Side-chain changes in a minibinder against bacterial FabG

The site examined on FabG, the 3-oxoacyl-[acyl-carrier-protein] reductase of bacterial fatty acid synthesis, posed a mixed chemical problem. A helix rich in arginine and lysine lay beside a surface of aromatic rings, aliphatic side chains and glycines, so a binder had to accommodate both positive charge and nonpolar patches.

Target sequence: MDLKLKNKIALVTGSNRGTGQVIAHTLAREGATVVFHSNEEGEATEVMAATSAQVVWGDIASEQGCEQVLDQVSASVGAVDILVNNYGTATAGKWASSGSDDWLDMYQKNVLSGVRLIQGLSPAMREKGWGRIVQLGTIGSHQPNSIMPHYYASKGALATMGVSLSKELSHSGITVNTVSPGYIRTAELEAGFRRRAKKKGWGDDWADIVEKIVETEYPNPSGRIAERQEVADLVAFICSDLAGFINGQNIRIDGGAVCYV

Starting binder, 77 residues: GIIAKVIKFVKENIDEVFNNPALIEELLDILEEYLEENEDGDGDDDDDDDGVTLEEVDEMVDPLMDMLMVWYIFFYN

Modelled complex:
Amino acid sequence: MDLKLKNKIALVTGSNRGTGQVIAHTLAREGATVVFHSNEEGEATEVMAATSAQVVWGDIASEQGCEQVLDQVSASVGAVDILVNNYGTATAGKWASSGSDDWLDMYQKNVLSGVRLIQGLSPAMREKGWGRIVQLGTIGSHQPNSIMPHYYASKGALATMGVSLSKELSHSGITVNTVSPGYIRTAELEAGFRRRAKKKGWGDDWADIVEKIVETEYPNPSGRIAERQEVADLVAFICSDLAGFINGQNIRIDGGAVCYV
Amino acid sequence: GIIAKVIKFVKENIDEVFNNPALIEELLDILEEYLEENEDGDGDDDDDDDGVTLEEVDEMVDPLMDMLMVWYIFFYN
Repeated sequence: MDLKLKNKIALVTGSNRGTGQVIAHTLAREGATVVFHSNEEGEATEVMAATSAQVVWGDIASEQGCEQVLDQVSASVGAVDILVNNYGTATAGKWASSGSDDWLDMYQKNVLSGVRLIQGLSPAMREKGWGRIVQLGTIGSHQPNSIMPHYYASKGALATMGVSLSKELSHSGITVNTVSPGYIRTAELEAGFRRRAKKKGWGDDWADIVEKIVETEYPNPSGRIAERQEVADLVAFICSDLAGFINGQNIRIDGGAVCYV
Repeated sequence: GIIAKVIKFVKENIDEVFNNPALIEELLDILEEYLEENEDGDGDDDDDDDGVTLEEVDEMVDPLMDMLMVWYIFFYN
């Protein structure tokens, strides 16, 4: 299967590290020209692929930072075909102690950061008659905890606005989708579960630790935790021309952890 | 001792601690190191920390660990 991403230009936000970097690298491997993004200058400079990669920077939680990114994109590649809104953050909070400013701040960071880039980049996609917009959500918006209500609300907004945007871009050749992962095996998550396993006496074999995690807190039919590459592979497919009839969707990639239709 | 001060600090500042994953990591490192250094102690010689028992230290680790995992699960990118 050939995703035919050659000659497509992609911007992946928050791609200087973590899952965003794996998404950007996967798109580049599949033939796309990838623009990497970080909040600060220099954070993505070590990202050099065999393809002609570009780097932009700006704190896209702010209007000025989004303008900086849009200006840099315009000056370098001109326009993009693919926008992956991967940038986001979380902060702790409780219902009783989170003020309105905490809720607004989370909305700025997780929602408006993407909205501003969509507004700046989608006109060129519409004119070209082809585009892909992908939001990185979370299954936590389907099954939220009582803590961090502002984070869950902000992440939940992504799927809703994705449906609204897909209708606005009707008959344009642009698709808008949300990809919602469950747990992803990161260095931080693995370190945390190894710390718990030591206290619980689960041993230090990762496969055994994951079995205990699935039994106690993350039940899912696939019986494991996803790798970053699995999320990136789905995003790359969603960005391809092959996925042109997948539109306005919130696609969970969680091993079946959230079990409803 | 220092362990008694750590336990007191966490109890008196639970919301501040829970909002700071780096602080949670530091406090966990201190408490876990103490438990490891004393893991063969089925005796009652841990009064040297103002009467804080190994059981009390161990019970403090659980909520700190739970909150840290919340941060790690959602702090992926």

All structures and binding outcomes described here came from computational prediction, and none was measured. Initially, the binder's second and third helices faced target R195, R196, K198 and K199, while its C-terminal residues reached target Y151, Y152 and Y183. Each design was made from the running best and compared with it.

(1) The mutation L28Y, in the binder's second helix, was predicted to impair binding. L28 had rested against target R195, whose methylene groups offer a nonpolar surface. No reliable pose emerged with tyrosine, so crowding by the larger ring was only a possible explanation. The starting design remained the running best.

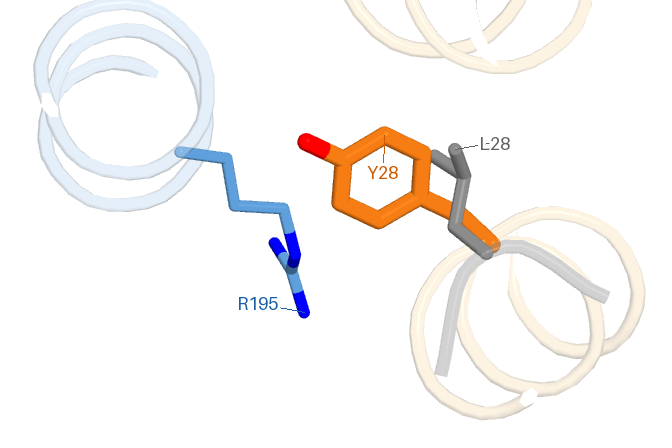
L28Y beside target R195, with the old side chain in gray, the new one in orange and the target in blue. Only one of the repeated predictions is pictured each time, with dashes for its possible hydrogen bonds; the description keeps to bonds found in a majority of the models.

(2) Y72H, in the third helix, ranked about the same. Histidine kept the tyrosine's packing against target E188 and L189 but did not reach G192. Elsewhere, binder F18 and M65 gained packing, while binder N77 lost its hydrogen bonds to target T19. These changes may have offset one another, and the mutation was not kept.

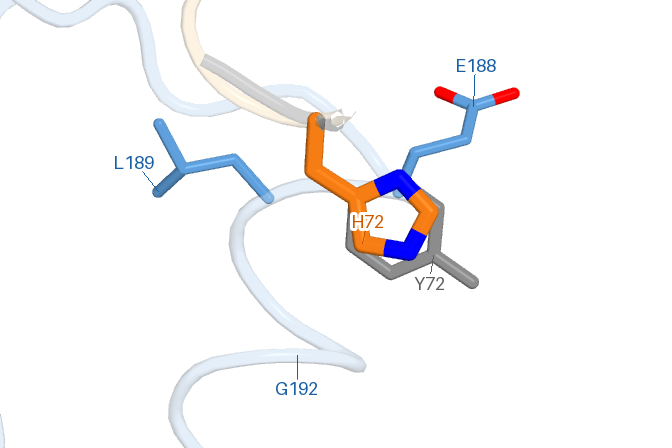
Y72H with target E188, L189 and G192.

(3) The combination of F18N, M69I, W71H and F74Y was predicted to improve binding. In the third helix, I69 retained contact with target G192 and F193 and added R196. In the terminal loop, Y74 still lay against target M148, Y151 and Y152 and, now bearing a hydroxyl, formed a hydrogen bond to Y152. Binder N18 settled against target A92, whereas H71 gave up the tryptophan's hold on target T91 and A92. No single mutation could be credited, and all four were carried forward.

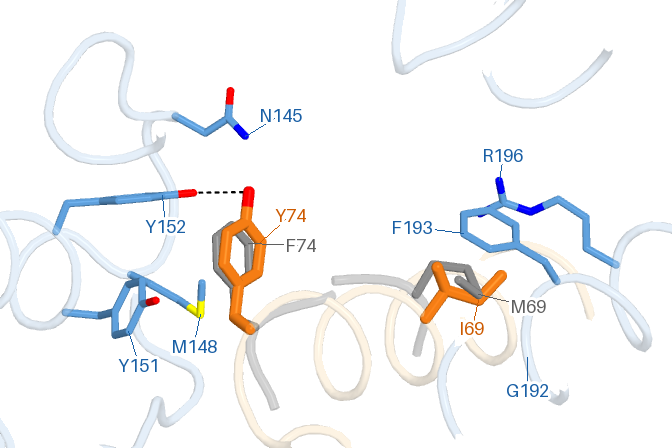
F74Y and M69I with target Y151, Y152, G192, F193 and R196.

(4) With D29Q, D62Y, Y72E and Y76D, the design ranked far worse and was discarded. It could not be placed reliably on the target. Binder D29 and D62 had formed salt bridges with target R195 and K199, which neutral replacements cannot do. Binder Y72 and Y76 had both touched target E188, so the new carboxylates may also have exchanged aromatic packing for charge repulsion.

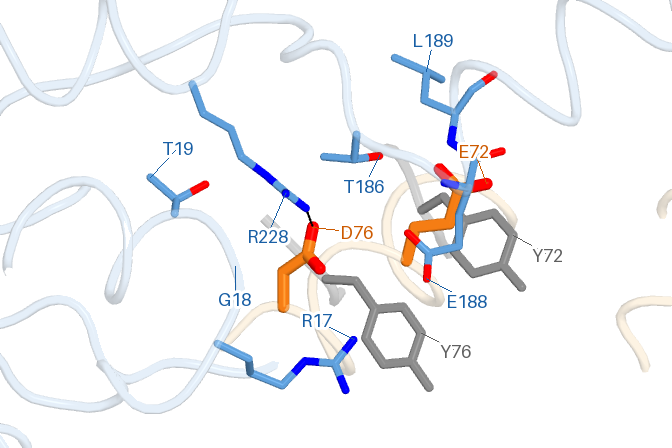
Y76D and Y72E with target R17, T19, E188 and L189.

(5) For V61L and M65L, both in the third helix, the predicted effect was positive. L61 lay against target K199 as valine had, and L65 kept target R195 and R196 while losing K199. The contacts did not explain the gain, although leucine may have fitted the aliphatic stems of these basic residues better. Both mutations entered the running best.

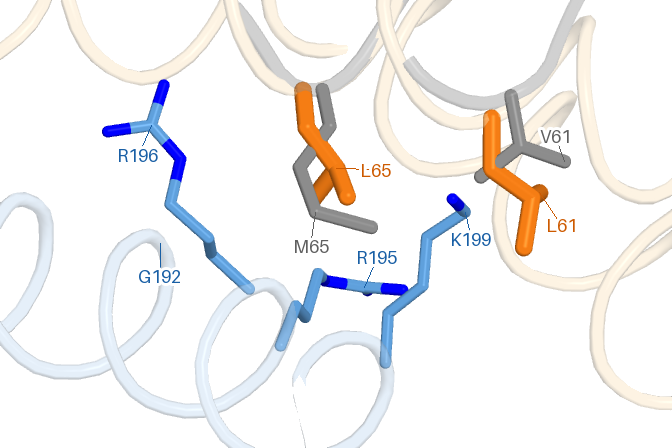
M65L and V61L with target R195, R196 and K199.

(6) The design carrying E36I, D58Y, L68W and Y72K was far inferior by the score. Its bound arrangement was uncertain, and it was dropped. The mutations removed the acids that had paired with target K198 and K199, put a bulky indole where leucine had only grazed target G192 and R195, and replaced the ring against target E188 and L189 with a flexible cation. Any of these could have contributed.

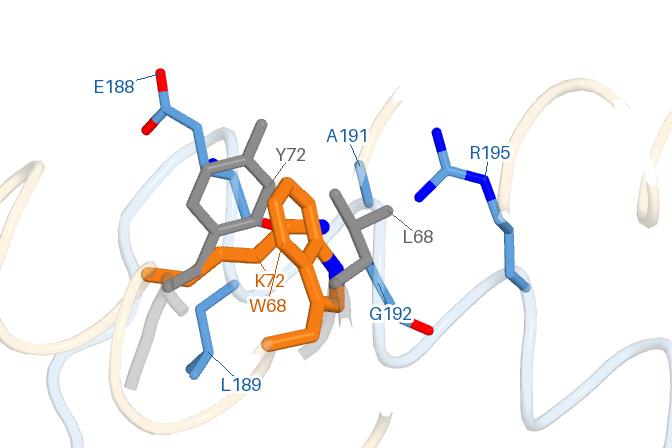
Y72K and L68W with target E188, L189, G192 and R195.

(7) V70Q alone was expected to give a stronger binder and was retained. Valine, in the third helix, had made marginal contact with target I147 and M148, whereas the longer glutamine packed against I147. Binder Y74 also gained target I139, G140 and G182, while losing M148 and its hydrogen bond to Y152. Part of the benefit may therefore have come from reseating a nearby ring.

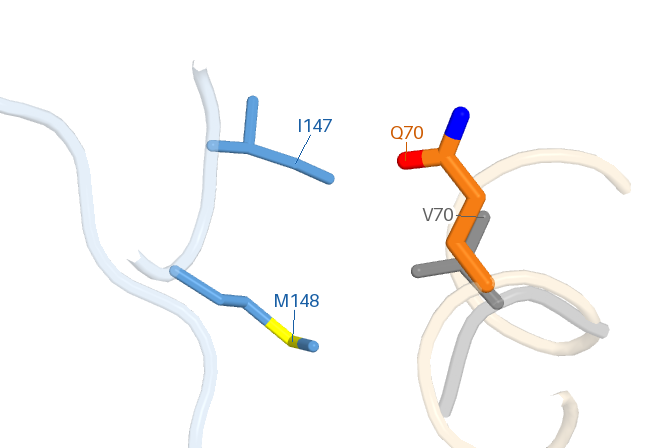
V70Q with target I147 and M148.

(8) Together, D58E, L65E and Y74G were predicted to impair binding severely. No dependable pose was obtained, and the running best stood. D58E preserved the charge facing target K199, but L65E put a carboxylate where leucine had packed along target R195 and R196. Y74G deleted the ring that had contacted target I139, G140, Y152, G182 and Y183, a plausible cause that this design did not isolate.

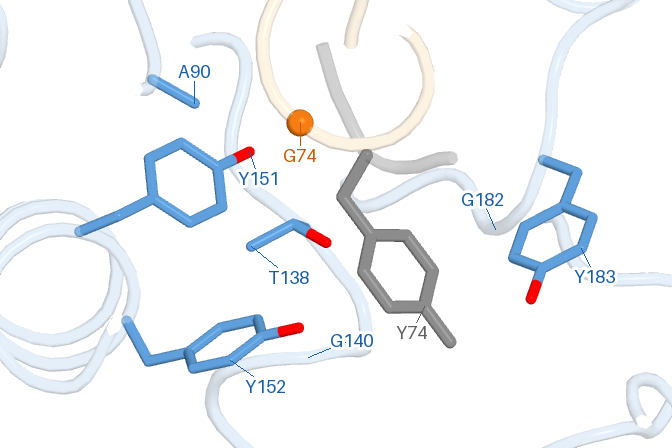
Y74G with target G140, Y151, Y152, G182 and Y183.

(9) L65M, I69M and Y74F, which restored three starting residues, ranked worse and were not adopted. M65 regained target K199, M69 traded target R196 for L189, and F74 kept the tyrosine's contacts. Binder Y72 lost target L189, and binder F75 lost target T89. The contacts gave no clear cause, although flexible methionines may have been more costly to hold in place than branched side chains.

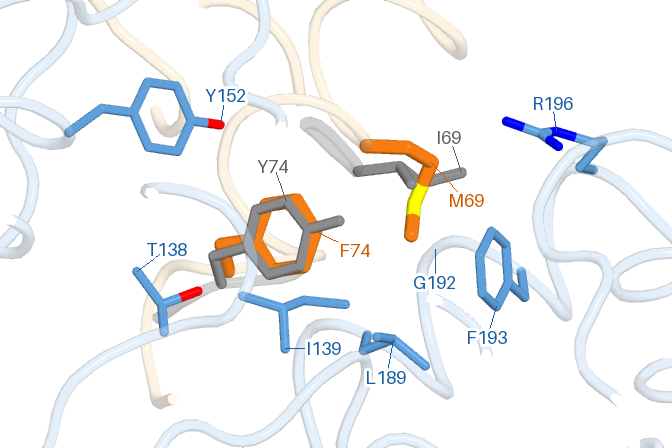
Y74F and I69M with target I139, Y152, L189, F193 and R196.

(10) The predicted effect of E32Q with I69V was strongly negative, and neither was kept. In the second helix, Q32 made a hydrogen bond to target R195 in place of a salt bridge. V69 touched the same residues as isoleucine, with less volume. Binder Y74 also lost its backbone hydrogen bond to target Y151, and binder F75 left target T89 and A90, suggesting that these modest substitutions had unsettled the terminal loop.

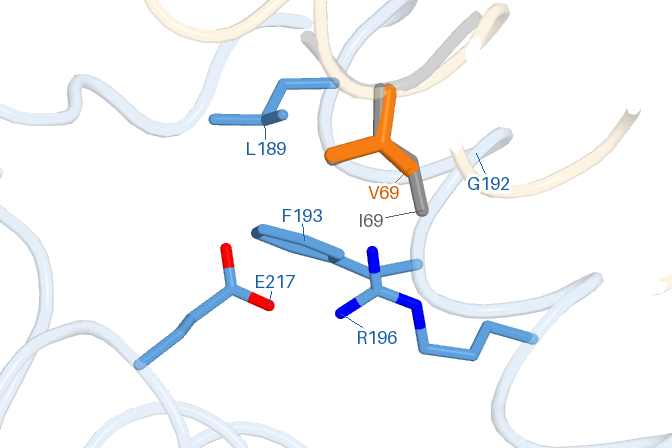
I69V with target G192, F193 and R196.

(11) E32D paired with Y74M ranked far worse, leaving the running best unchanged. The shorter D32 still formed a salt bridge with target R195. M74 kept the backbone hydrogen bond to target Y151 and lay against M148, Y151 and Y152, but no longer reached I139, G140, G182 or Y183. Loss of the flat ring seemed the likelier cause, though shortening the acid could also have mattered.

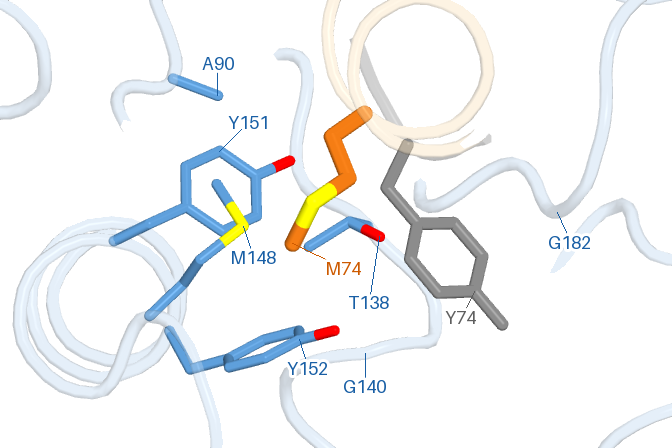
Y74M with target G140, M148, Y151, Y152 and G182.

(12) The single mutation I69R was expected to yield a much weaker binder and was rejected. Isoleucine had covered target G192, F193 and R196, while the arginine design had no trustworthy pose. A long, positive side chain probably suited neither this nonpolar patch nor the neighboring charge of target R196.

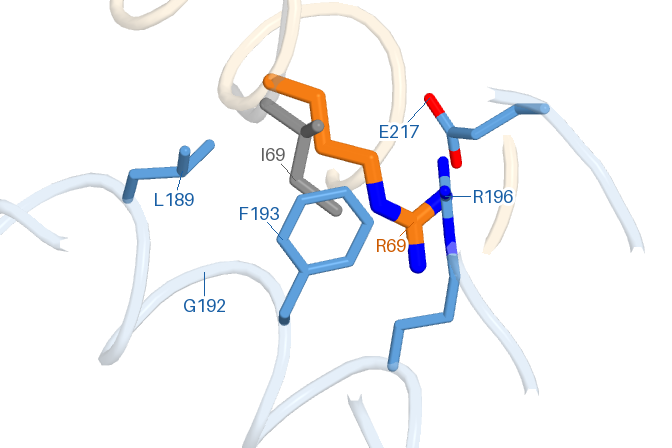
I69R laid onto the earlier design's pose, with target G192, F193 and R196.

(13) For E36A, I73V and Y74W together, the predicted effect was neutral. A36 gave up the salt bridge to target K198. V73 kept target Y183 and added L189 and F193, while W74 preserved much of the tyrosine's packing and formed a hydrogen bond to target Y152. Either the new contacts compensated or that salt bridge contributed little. The mutations were not carried forward.

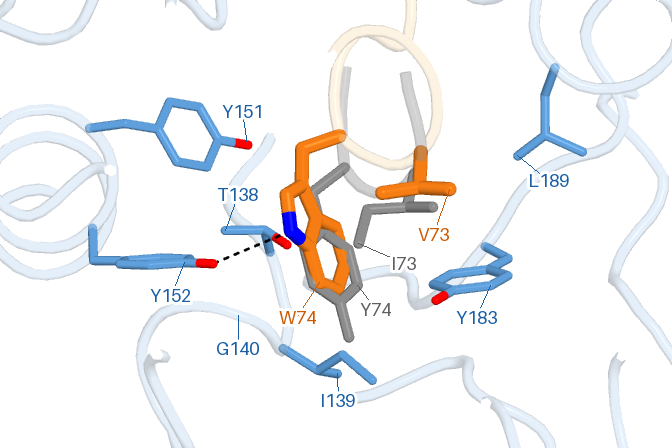
Y74W and I73V with target I139, G140, Y152, Y183 and L189.

(14) Combining I69N, H71K and I73W in the third helix gave a design that was far inferior by the score. It lacked a well-defined pose and was set aside. Asparagine brought a polar amide to the position facing target G192 and F193, and tryptophan may have been too large beside target Y183. Lysine added charge where histidine had only brushed target A90 and A92. Their effects could not be separated.

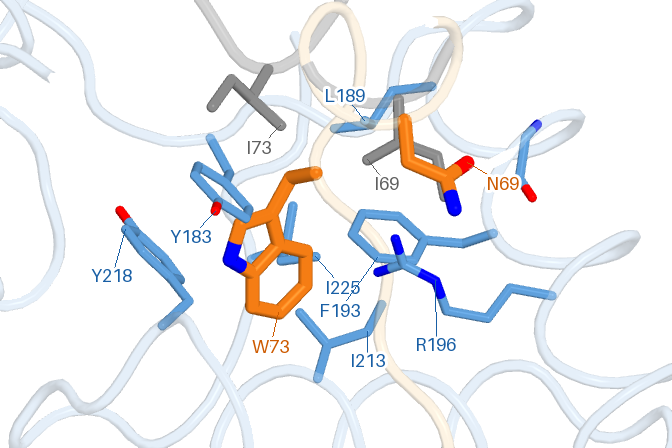
I73W and I69N laid onto the earlier design's pose, with target Y183, L189, G192 and F193.

(15) N19L, D46E and I73A together ranked better and were kept. The small A73 still contacted target Y183. In the loops, L19 lost the asparagine's hydrogen bond to the backbone of target A92, and position 46 had no stable contact before or after. Binder I14 and E16 gained backbone hydrogen bonds to target K94 and S97, and binder N18 reached target G93, while binder Y76 and N77 each lost a backbone hydrogen bond. The gain may have reflected a resettling of the loops, with no one mutation identifiable as its source.

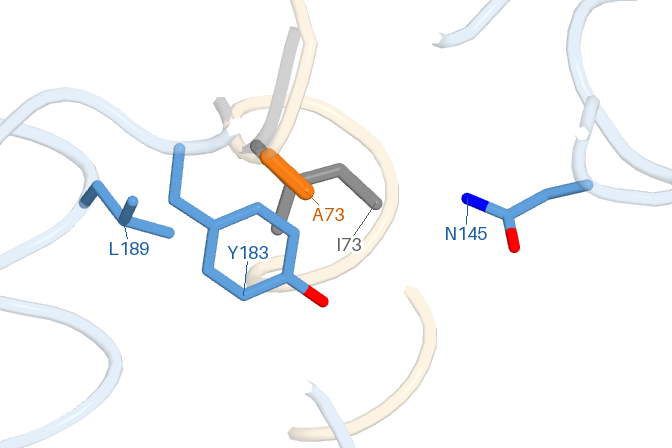
I73A with target N145, Y183 and L189.

Design 15 was the best overall. It ranked far better than the start, and its interface was predicted with confidence. It carried F18N, N19L, D46E, V61L, M65L, M69I, V70Q, W71H, I73A and F74Y.

Final sequence: GIIAKVIKFVKENIDEVNLNPALIEELLDILEEYLEENEDGDGDDEDDDDGVTLEEVDEMLDPLLDMLIQHYAYFYN

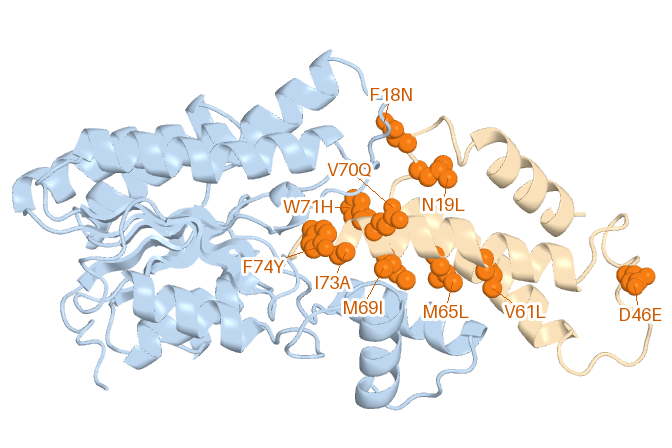
The final complex, with the target in pale blue, the binder in pale orange and side chains that differ from the start as orange spheres.

Against the target's basic helix, the predictions favored acids flanking aliphatic side chains. Binder D29, E32, E36, D58, D62 and D66 paired with target R195, R196, K198 and K199, while leucines at binder positions 28, 61 and 65 packed along this stretch. Isoleucine was the preferred residue at position 69, over target G192 and F193. Further along the binder, the predictions favored glutamine at 70, a ring at 72, a small or medium aliphatic residue at 73 and an aromatic residue at 74, with F75 and Y76 extending the packing and the loop around N18 supplying hydrogen bonds.

Single mutations argued against tyrosine at binder position 28 and especially arginine at 69. With less certainty, because the mutations came in groups, the predictions also disfavored removing several acids, altering E32, placing valine or asparagine at 69, introducing charge at 65 or 72, using tryptophan at 68 or 73, and losing the ring at 74 or 76.